# Reshaping a helical minibinder against Hypoxic response protein 1

An arginine near the C-terminus of an archaeal Hypoxic response protein 1 stood out at this binding site, because it reached across to hydrogen-bond with the backbone of a 66-residue minibinder. Beside it lay a hydrophobic, largely helical surface with a charged rim. All structures and outcomes here were computed rather than measured, with each substitution's effect inferred from a prediction of the interface.

Target sequence: MSGGLARLVKDVMTREVLAVSPSTSVYRTAILMAERGVGSCVILSDEKLVGIVTERDFVRRVLAKGLPPRRTRVEKIMTSPVTVIGENATLEEAIEVMADQNVKRLVVVGDSGVTGIISVSDLIKVMGKTEADLSRLPRIFLARETER

Starting binder: EEEEAEELIEEFFEELEEAPGEDPVEVAVEHYERIESSSLAESVRRRLARFILLLGILIKLLFDDD

This is the structural model for those sequences.
């Protein structure tokens, strides 16, 4: 328990960041995400961070809307602006930003641009390795989904 | 000490399972008060209470629709 939350974002973030251009199709973006095994992808325009897209966005904003994946550009369905955090922030600071902005992911930035992504799931895993038994989370999730 | 802290964390998860309609942050706040009244050393109580509150926030975000 002692020090897990004092660790820095750069120490626990996912360093592999898939990036595509705004004009990349949803279809191609989904293929790249599947090949890389990532749940999110950032959108860079002229090396500037302009958006983020997740697997959930493909379900909600593409498939559920009947948009053609091969002809829909990722910029049409991305989230913008993107919530960011510095790589030297603490994990507690990251949690506070996520809560304040009501987002599940932060794009991590350093001196040379995007350096990583940190998610609610990453933070829960870190806390579980130090203090909590995560085996109960599936039951908690199911119980709360049923109550909705 | 460690066993007592682990038991308090387990109690938090049990309460979340038993009260699925409650806001996880509100459950964490109620549990925070239990930790503060425990026999744990003050420094351990503070760290555990902060851990539980942050965990409640994360669980709420995890279950949030967006």
């Amino acid at each position: 328990m002692s020090g897990g939350l004092a660790r820095l974002v750069k120490d626990v973030m996912t360093r592999e960041v898939l990036a595509v251009s705004p004009s990349t199709s949803v279809y191609r973006t989904a293929i790249l995400m599947a090949e890389r095994g990532v749940g999110s992808c950032v959108i860079l325009s002229d090396e500037k961070l302009v958006g983020i897209v997740t697997e959930r966005d493909f379900v909600r904003r593409v498939l559920a809307k009947g948009l053609p994946p091969r002809r829909t550009r990722v910029e049409k369905i991305m989230t913008s602006p993107v919530t960011v955090i510095g790589e030297n922030a603490t994990l507690e600071e990251a949690i506070e930003v996520m809560a304040d902005q009501n987002v599940k992911r932060l794009v991590v930035v350093g001196d040379s641009g995007v350096t990583g992504i940190i998610s609610v799931s990453d933070l829960i895993k870190v806390m579980g390795k130090t203090e909590a038994d995560l085996s109960r989370l599936p039951r908690i999730f199911l119980a709360r989904e049923t109550e909705r | 000490e460690e066993e007592e802290a682990e038991e308090l964390i387990e109690e938090f998860f049990e309460e979340l399972e038993e009260a699925p309609g409650e806001d996880p942050v509100e459950v964490a706040v109620e549990h925070y008060e239990r930790i503060e009244s425990s026999s744990l050393a003050e420094s351990v109580r503070r760290r555990l209470a902060r851990f539980i509150l942050l965990l409640g926030i994360l669980i709420k975000l995890l279950f949030d629709d967006d």

That arginine was the target's Arg144, and it met the end of the binder's first helix and the following loop. The binder's third helix laid Leu54, Leu58, Leu61 and Leu62 across a target patch that included Ile95, Val120 and Ile124, while its acidic tail approached the target's Arg56 and Lys104. Each design was built on, and compared with, the best one so far, called the reference.

## 1. L62Y

The L62Y variant was predicted to be better able to bind the target. Binder Leu62, late in the third helix, had rested on the target's Val120 and Ile124, with a backbone hydrogen bond to Lys104. Tyrosine kept all of this and also reached target Phe141, so the gain probably came from a ring covering surface that leucine could not. Binder Ile59 also met Phe141, and binder Phe63 and Asp65 picked up target Arg148. This became the reference.

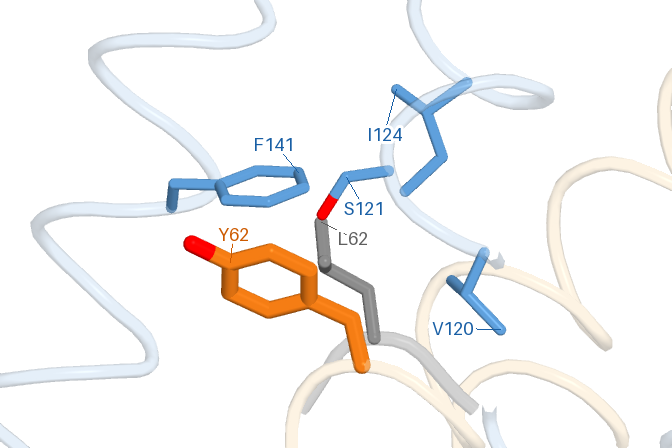
L62Y beside target Val120, Ser121, Ile124 and Phe141, with the old side chain gray, the new one orange and target residues blue. In every panel, a dashed line is a polar contact in that particular model; a bond that most other predictions lack is treated as absent in the text.

## 2. I9M + E10D + L61H + Y62V

The model suggested that this combination severely hindered recognition, and it gave no reliable pose. In the first helix, binder Ile9 had touched target Ala132, and Glu10 had paired with target Arg136. Histidine at 61 put a polar ring where leucine had met the target's Met98, Ala99 and Val120, and valine at 62 removed the aromatic reach. Those hydrophobic losses were plausible causes, but none was isolated.

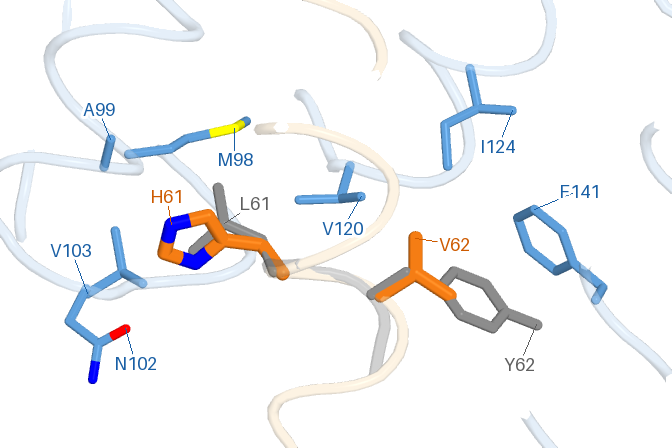
L61H and Y62V laid onto the earlier pose, near target Met98, Ala99, Val120, Ile124 and Phe141.

## 3. A41S

With A41S, predicted binding held about steady. Neither alanine nor serine in this binder loop made lasting contact with the target, so the added hydroxyl had no partner there. The reference stayed.

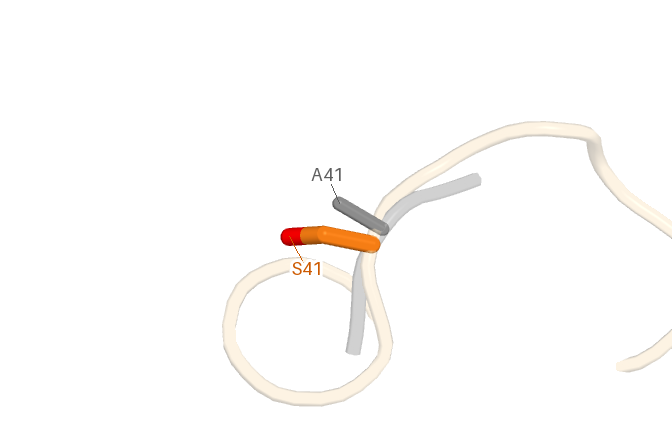
A41S, with no target residue close enough to be drawn.

## 4. L58M + L61W

This binder was computed to bind far more weakly than the reference, without a dependable pose. Binder Leu58 had sat amid the target's Ile95, Val120, Leu123, Ile124 and Met127, with Leu61 one turn along. Methionine is longer and more flexible than leucine, and tryptophan much bulkier. The pair may have spoiled a close fit, though either could have been responsible.

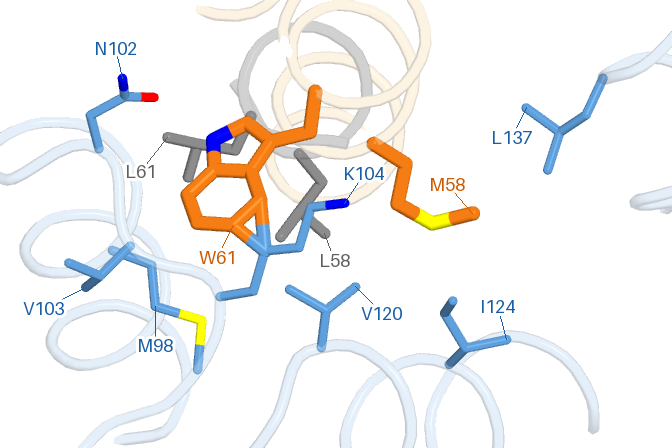
L58M and L61W near target Met98, Lys104, Val120 and Ile124.

## 5. E10D + R50H + I57P + L58Q

The binder bearing these substitutions was predicted to engage the target far less tightly, and it could not be placed with confidence. Aspartate shortened the acid facing target Arg136, and histidine was a poor stand-in for Arg50 in its salt bridge with target Glu92. Proline threatened to kink the third helix where Ile57 had met target Ile95, and glutamine brought a polar amide into the greasy site of Leu58. Any of these might have contributed.

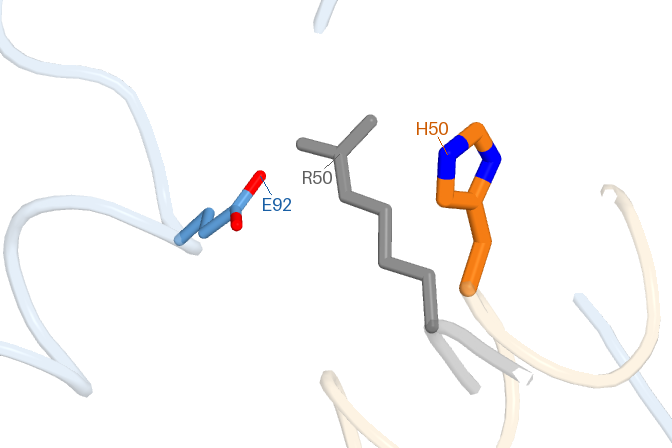
R50H laid onto the earlier pose, beside target Glu92.

## 6. G21D

G21D was expected to leave the binder about as able to bind as before. Gly21, in the loop after the first helix, had only grazed target Glu147. Aspartate made more contact but brought like charges together. The effects may have cancelled, or this edge may simply have mattered little. The substitution was not kept.

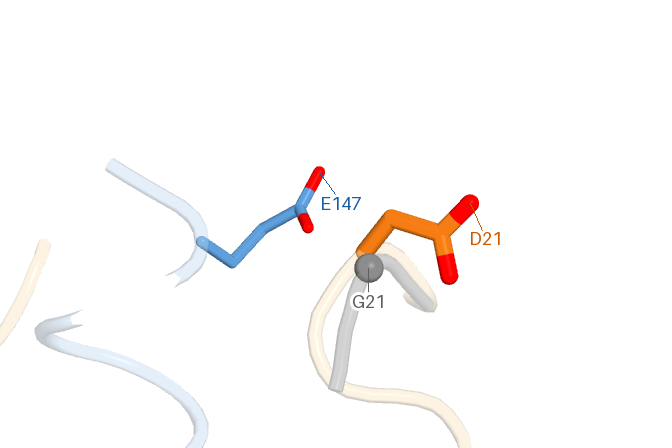
G21D beside target Glu147.

## 7. L55F + D66N

The model suggested that L55F + D66N enhanced recognition. Binder Leu55 had scarcely reached target Met127, whereas phenylalanine lay against Ile124, Met127 and Leu137, apparently filling spare room beside the third helix. At the binder's C-terminus, Asp66 had only brushed the target's Arg56, Arg60 and Lys104. Asparagine, which can donate as well as accept hydrogen bonds, bonded to both the side chain and backbone of target Asn102, while its own backbone bonded to Arg56. The credit could not be divided, and both substitutions entered the reference.

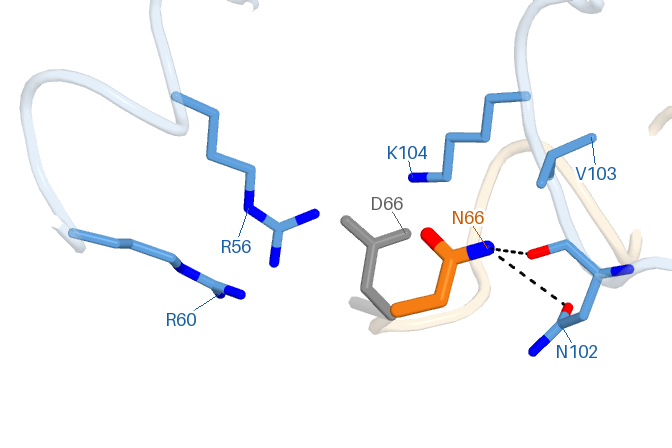
D66N among target Arg56, Arg60, Asn102, Val103 and Lys104.

## 8. A19N + N66Q

Introducing A19N + N66Q loosened predicted binding. Binder position 19 kept its backbone hydrogen bond to target Arg144. Glutamine at 66, longer by a methylene, lost the bonds to the target's Asn102 and Arg56 and turned to Arg60 and Lys104 instead. This hinted that the amide's reach mattered, although A19N could not be excluded. Neither was kept.

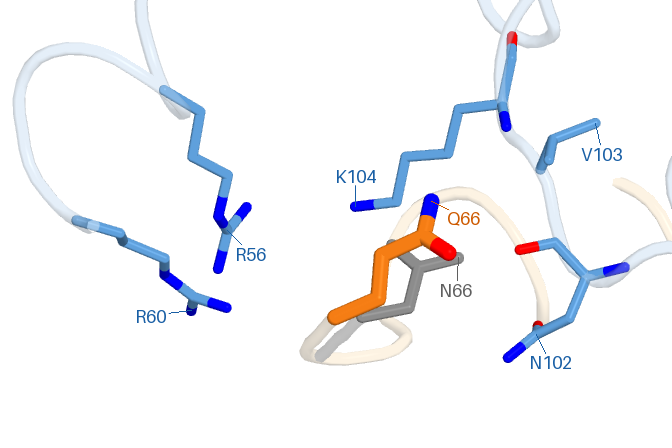
N66Q among target Arg56, Arg60, Asn102, Val103 and Lys104.

## 9. E17V + G21D + L54Y + I59V

This binder was computed to bind about as strongly as the reference. Tyrosine at 54 kept leucine's contacts with the target's Leu5, Glu92 and Ile95 and added a hydrogen bond to Glu96. However, Val17 gave up the salt bridges to target Arg136 and Arg139, and the smaller Val59 lost Phe141 and hardly reached Ile124. Asp21 again sat near target Glu147, and the binder's tail lost bonds to Arg56. Gains and losses may have balanced, and the reference stayed.

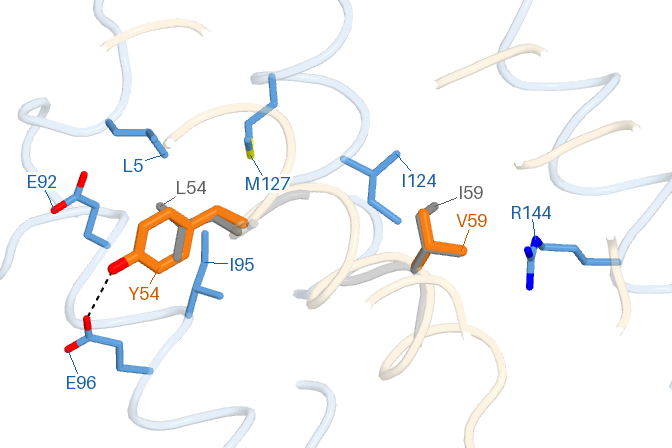
L54Y and I59V with target Leu5, Glu92, Ile95, Glu96, Ile124 and Arg144.

## 10. E6R + L54Y

The binder bearing E6R + L54Y was predicted to engage the target more tightly than the reference. Tyr54 again lay on the target's Leu5, Glu92 and Ile95 and bonded to Glu96, this time with Glu17 and Ile59 intact. A ring tipped with a hydroxyl suits such a border between hydrophobic and acidic surface. Binder position 6 had no persistent contact before or after, making tyrosine the likelier cause, though the charge reversal may have acted indirectly. Both were carried forward.

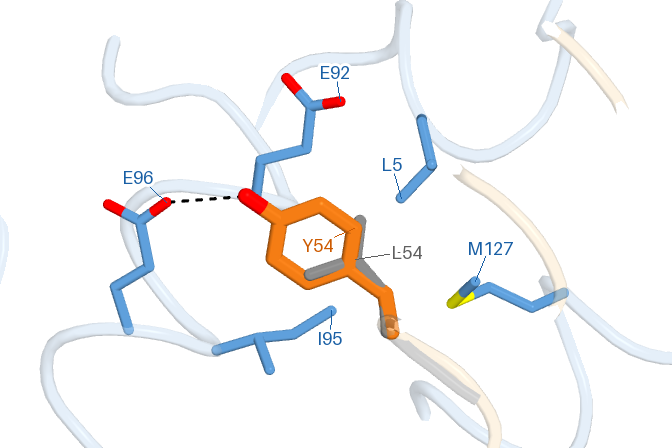
L54Y beside target Leu5, Glu92, Ile95, Glu96 and Met127.

## 11. I9L + F63L

The I9L + F63L variant was predicted to be less able to bind. Binder position 9 remained marginal, just touching target Glu131. Phe63, at the end of the third helix, had contacted the target's Phe141, Arg144, Glu145 and Arg148, whereas leucine met only Ile140 and Arg144. Binder Phe13 and Leu16 also lost hold of Ile140. The reduced packing may have cost something in this setting, and the pair was dropped.

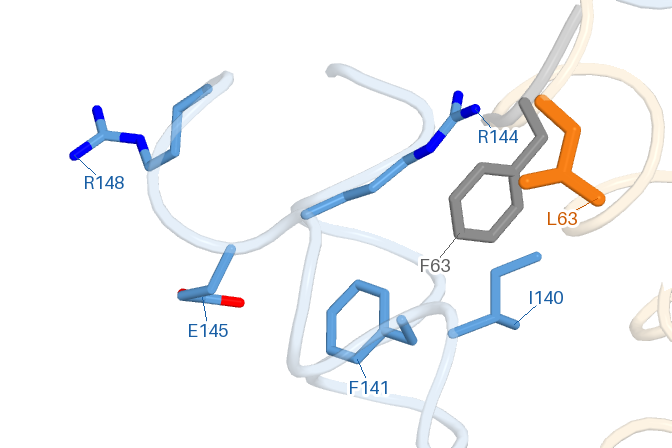
F63L near target Ile140, Phe141, Arg144, Glu145 and Arg148.

## 12. E14R + E17Y + R50Y + F55L

The model suggested that this set greatly hindered recognition, leaving no trustworthy pose. Arginine at 14 placed a positive charge beside target Arg136. The tyrosines removed the salt bridges from binder Glu17 to Arg136 and Arg139 and from binder Arg50 to Glu92, while F55L withdrew the ring from the target's Ile124, Met127 and Leu137. Charge pairing and packing probably suffered together.

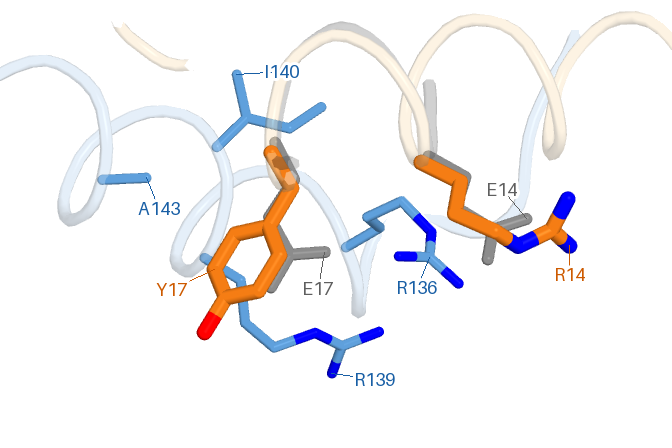
E14R and E17Y laid onto the earlier pose, near target Arg136, Arg139, Ile140 and Ala143.

## 13. L58Y

With L58Y alone, predicted binding became far looser, and no convincing pose remained. This isolated the binder position enclosed by the target's Ile95, Val120, Leu123, Ile124 and Met127. Tyrosine was presumably too large, and those side chains offered its hydroxyl no good partner. A site needing leucine's shape and nonpolar character would also fit the earlier results with methionine and glutamine. Leu58 stayed.

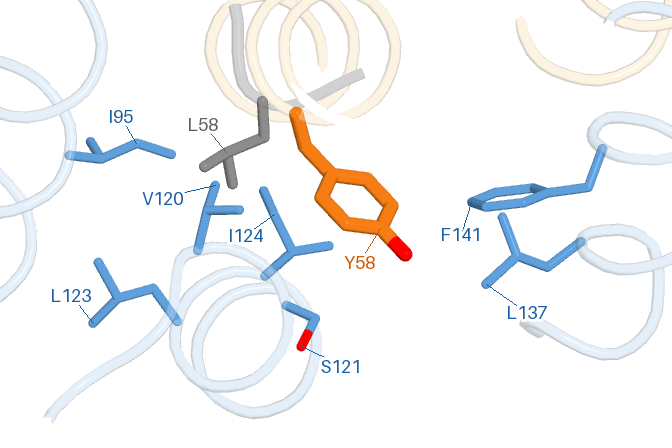
L58Y among target Ile95, Val120, Leu123, Ile124, Leu137 and Phe141.

## 14. I9L

The I9L binder was computed to bind about as strongly as the reference and was not kept. Isoleucine had skimmed the target's Glu131 and Ala132. Leucine sat more firmly on Glu131, but binder Arg47 lost its salt bridge to that residue. This even result pointed to F63L, or the pairing, as the source of the loss in design 11.

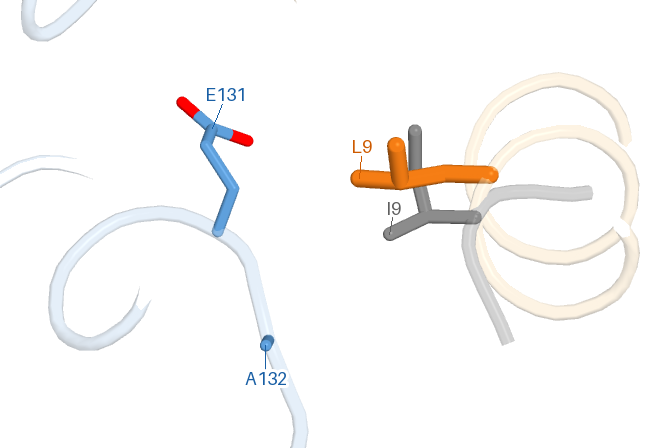
I9L beside target Glu131 and Ala132.

## 15. E14R + L58Y + F63L + D65S

The binder bearing this set was predicted to engage the target far less tightly, with no credible pose. Arg14 again faced target Arg136, Leu63 gave up an aromatic ring, and serine removed the charge that had paired binder Asp65 with target Arg148. L58Y had caused a similar collapse alone, so little could be learned about the others.

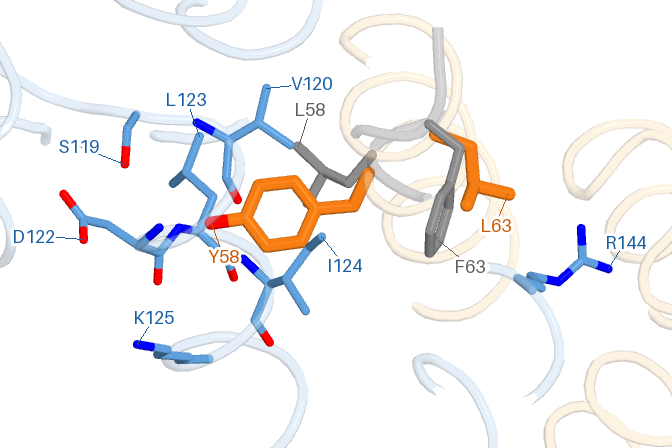
L58Y and F63L laid onto the earlier pose, near target Val120, Leu123, Ile124 and Arg144.

## 16. E30R + Y32I + F63L + D64S

This variant was predicted to be better able to bind the target, and it became the reference. Positions 30 and 32, in the binder's second helix, had no stable target contact before or after. Ser64 kept aspartate's backbone hydrogen bond to target Lys104. Leu63 met the target's Ile140 and Arg144 just as in design 11, so its contacts did not explain the different outcome. Binder Phe13 and Glu17 gained target Pro138, while Phe13 and Leu16 left Ile140. The first helix may have settled differently, but no single substitution could be credited.

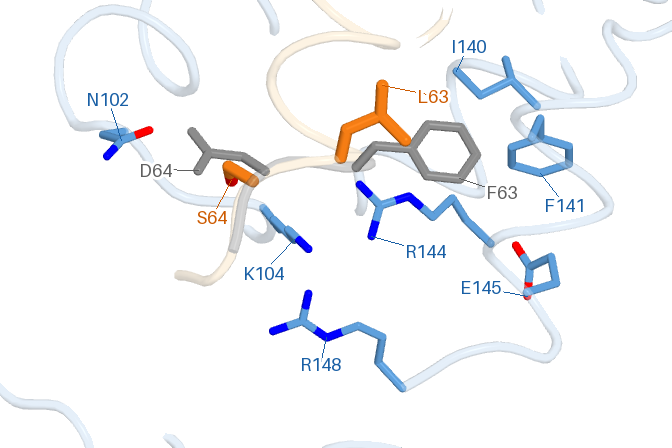
F63L and D64S near target Asn102, Lys104, Ile140, Phe141, Arg144 and Arg148.

## The resulting binder

Design 16 was the best overall, with a confidently modelled interface and far better predicted binding than the start. It carried E6R + E30R + Y32I + L54Y + L55F + L62Y + F63L + D64S + D66N.

Final binder: EEEEARELIEEFFEELEEAPGEDPVEVAVRHIERIESSSLAESVRRRLARFILYFGILIKLYLSDN

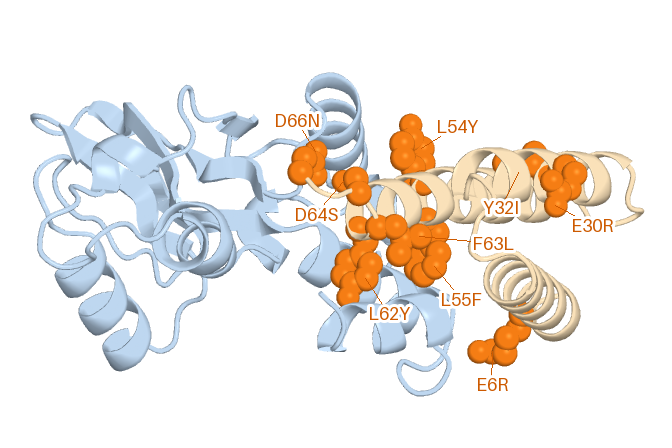
The final complex, with the target pale blue, the binder pale orange and side chains that differ from the start as orange spheres.

## What the predictions favored

The predictions favored an interface carried by the binder's third helix, with leucine at 58 against the target's Ile95, Val120, Leu123 and Ile124, and leucine at 61 on Met98 and Ala99. Aromatic rings suited the positions around that center. Tyr62, the only improvement isolated, reached target Phe141 and finally also bonded to Glu145. Phe55 covered target Met127 and Leu137, and Tyr54 bonded to the acidic Glu92 and Glu96.

At the rim, the favored designs kept acidic residues at binder positions 10, 17 and 65 facing target arginines, Arg47 and Arg50 facing target glutamates, and a short amide at 66 for target Asn102. Position 63 depended on context, and the substitutions tried alone at 9, 21 and 41 made little difference. The clearest thing to avoid was a large, polar ring at 58. Other replacements of Leu58 or Leu61, proline within the third helix and the loss of several salt bridges at once also accompanied large predicted losses, though only in combinations.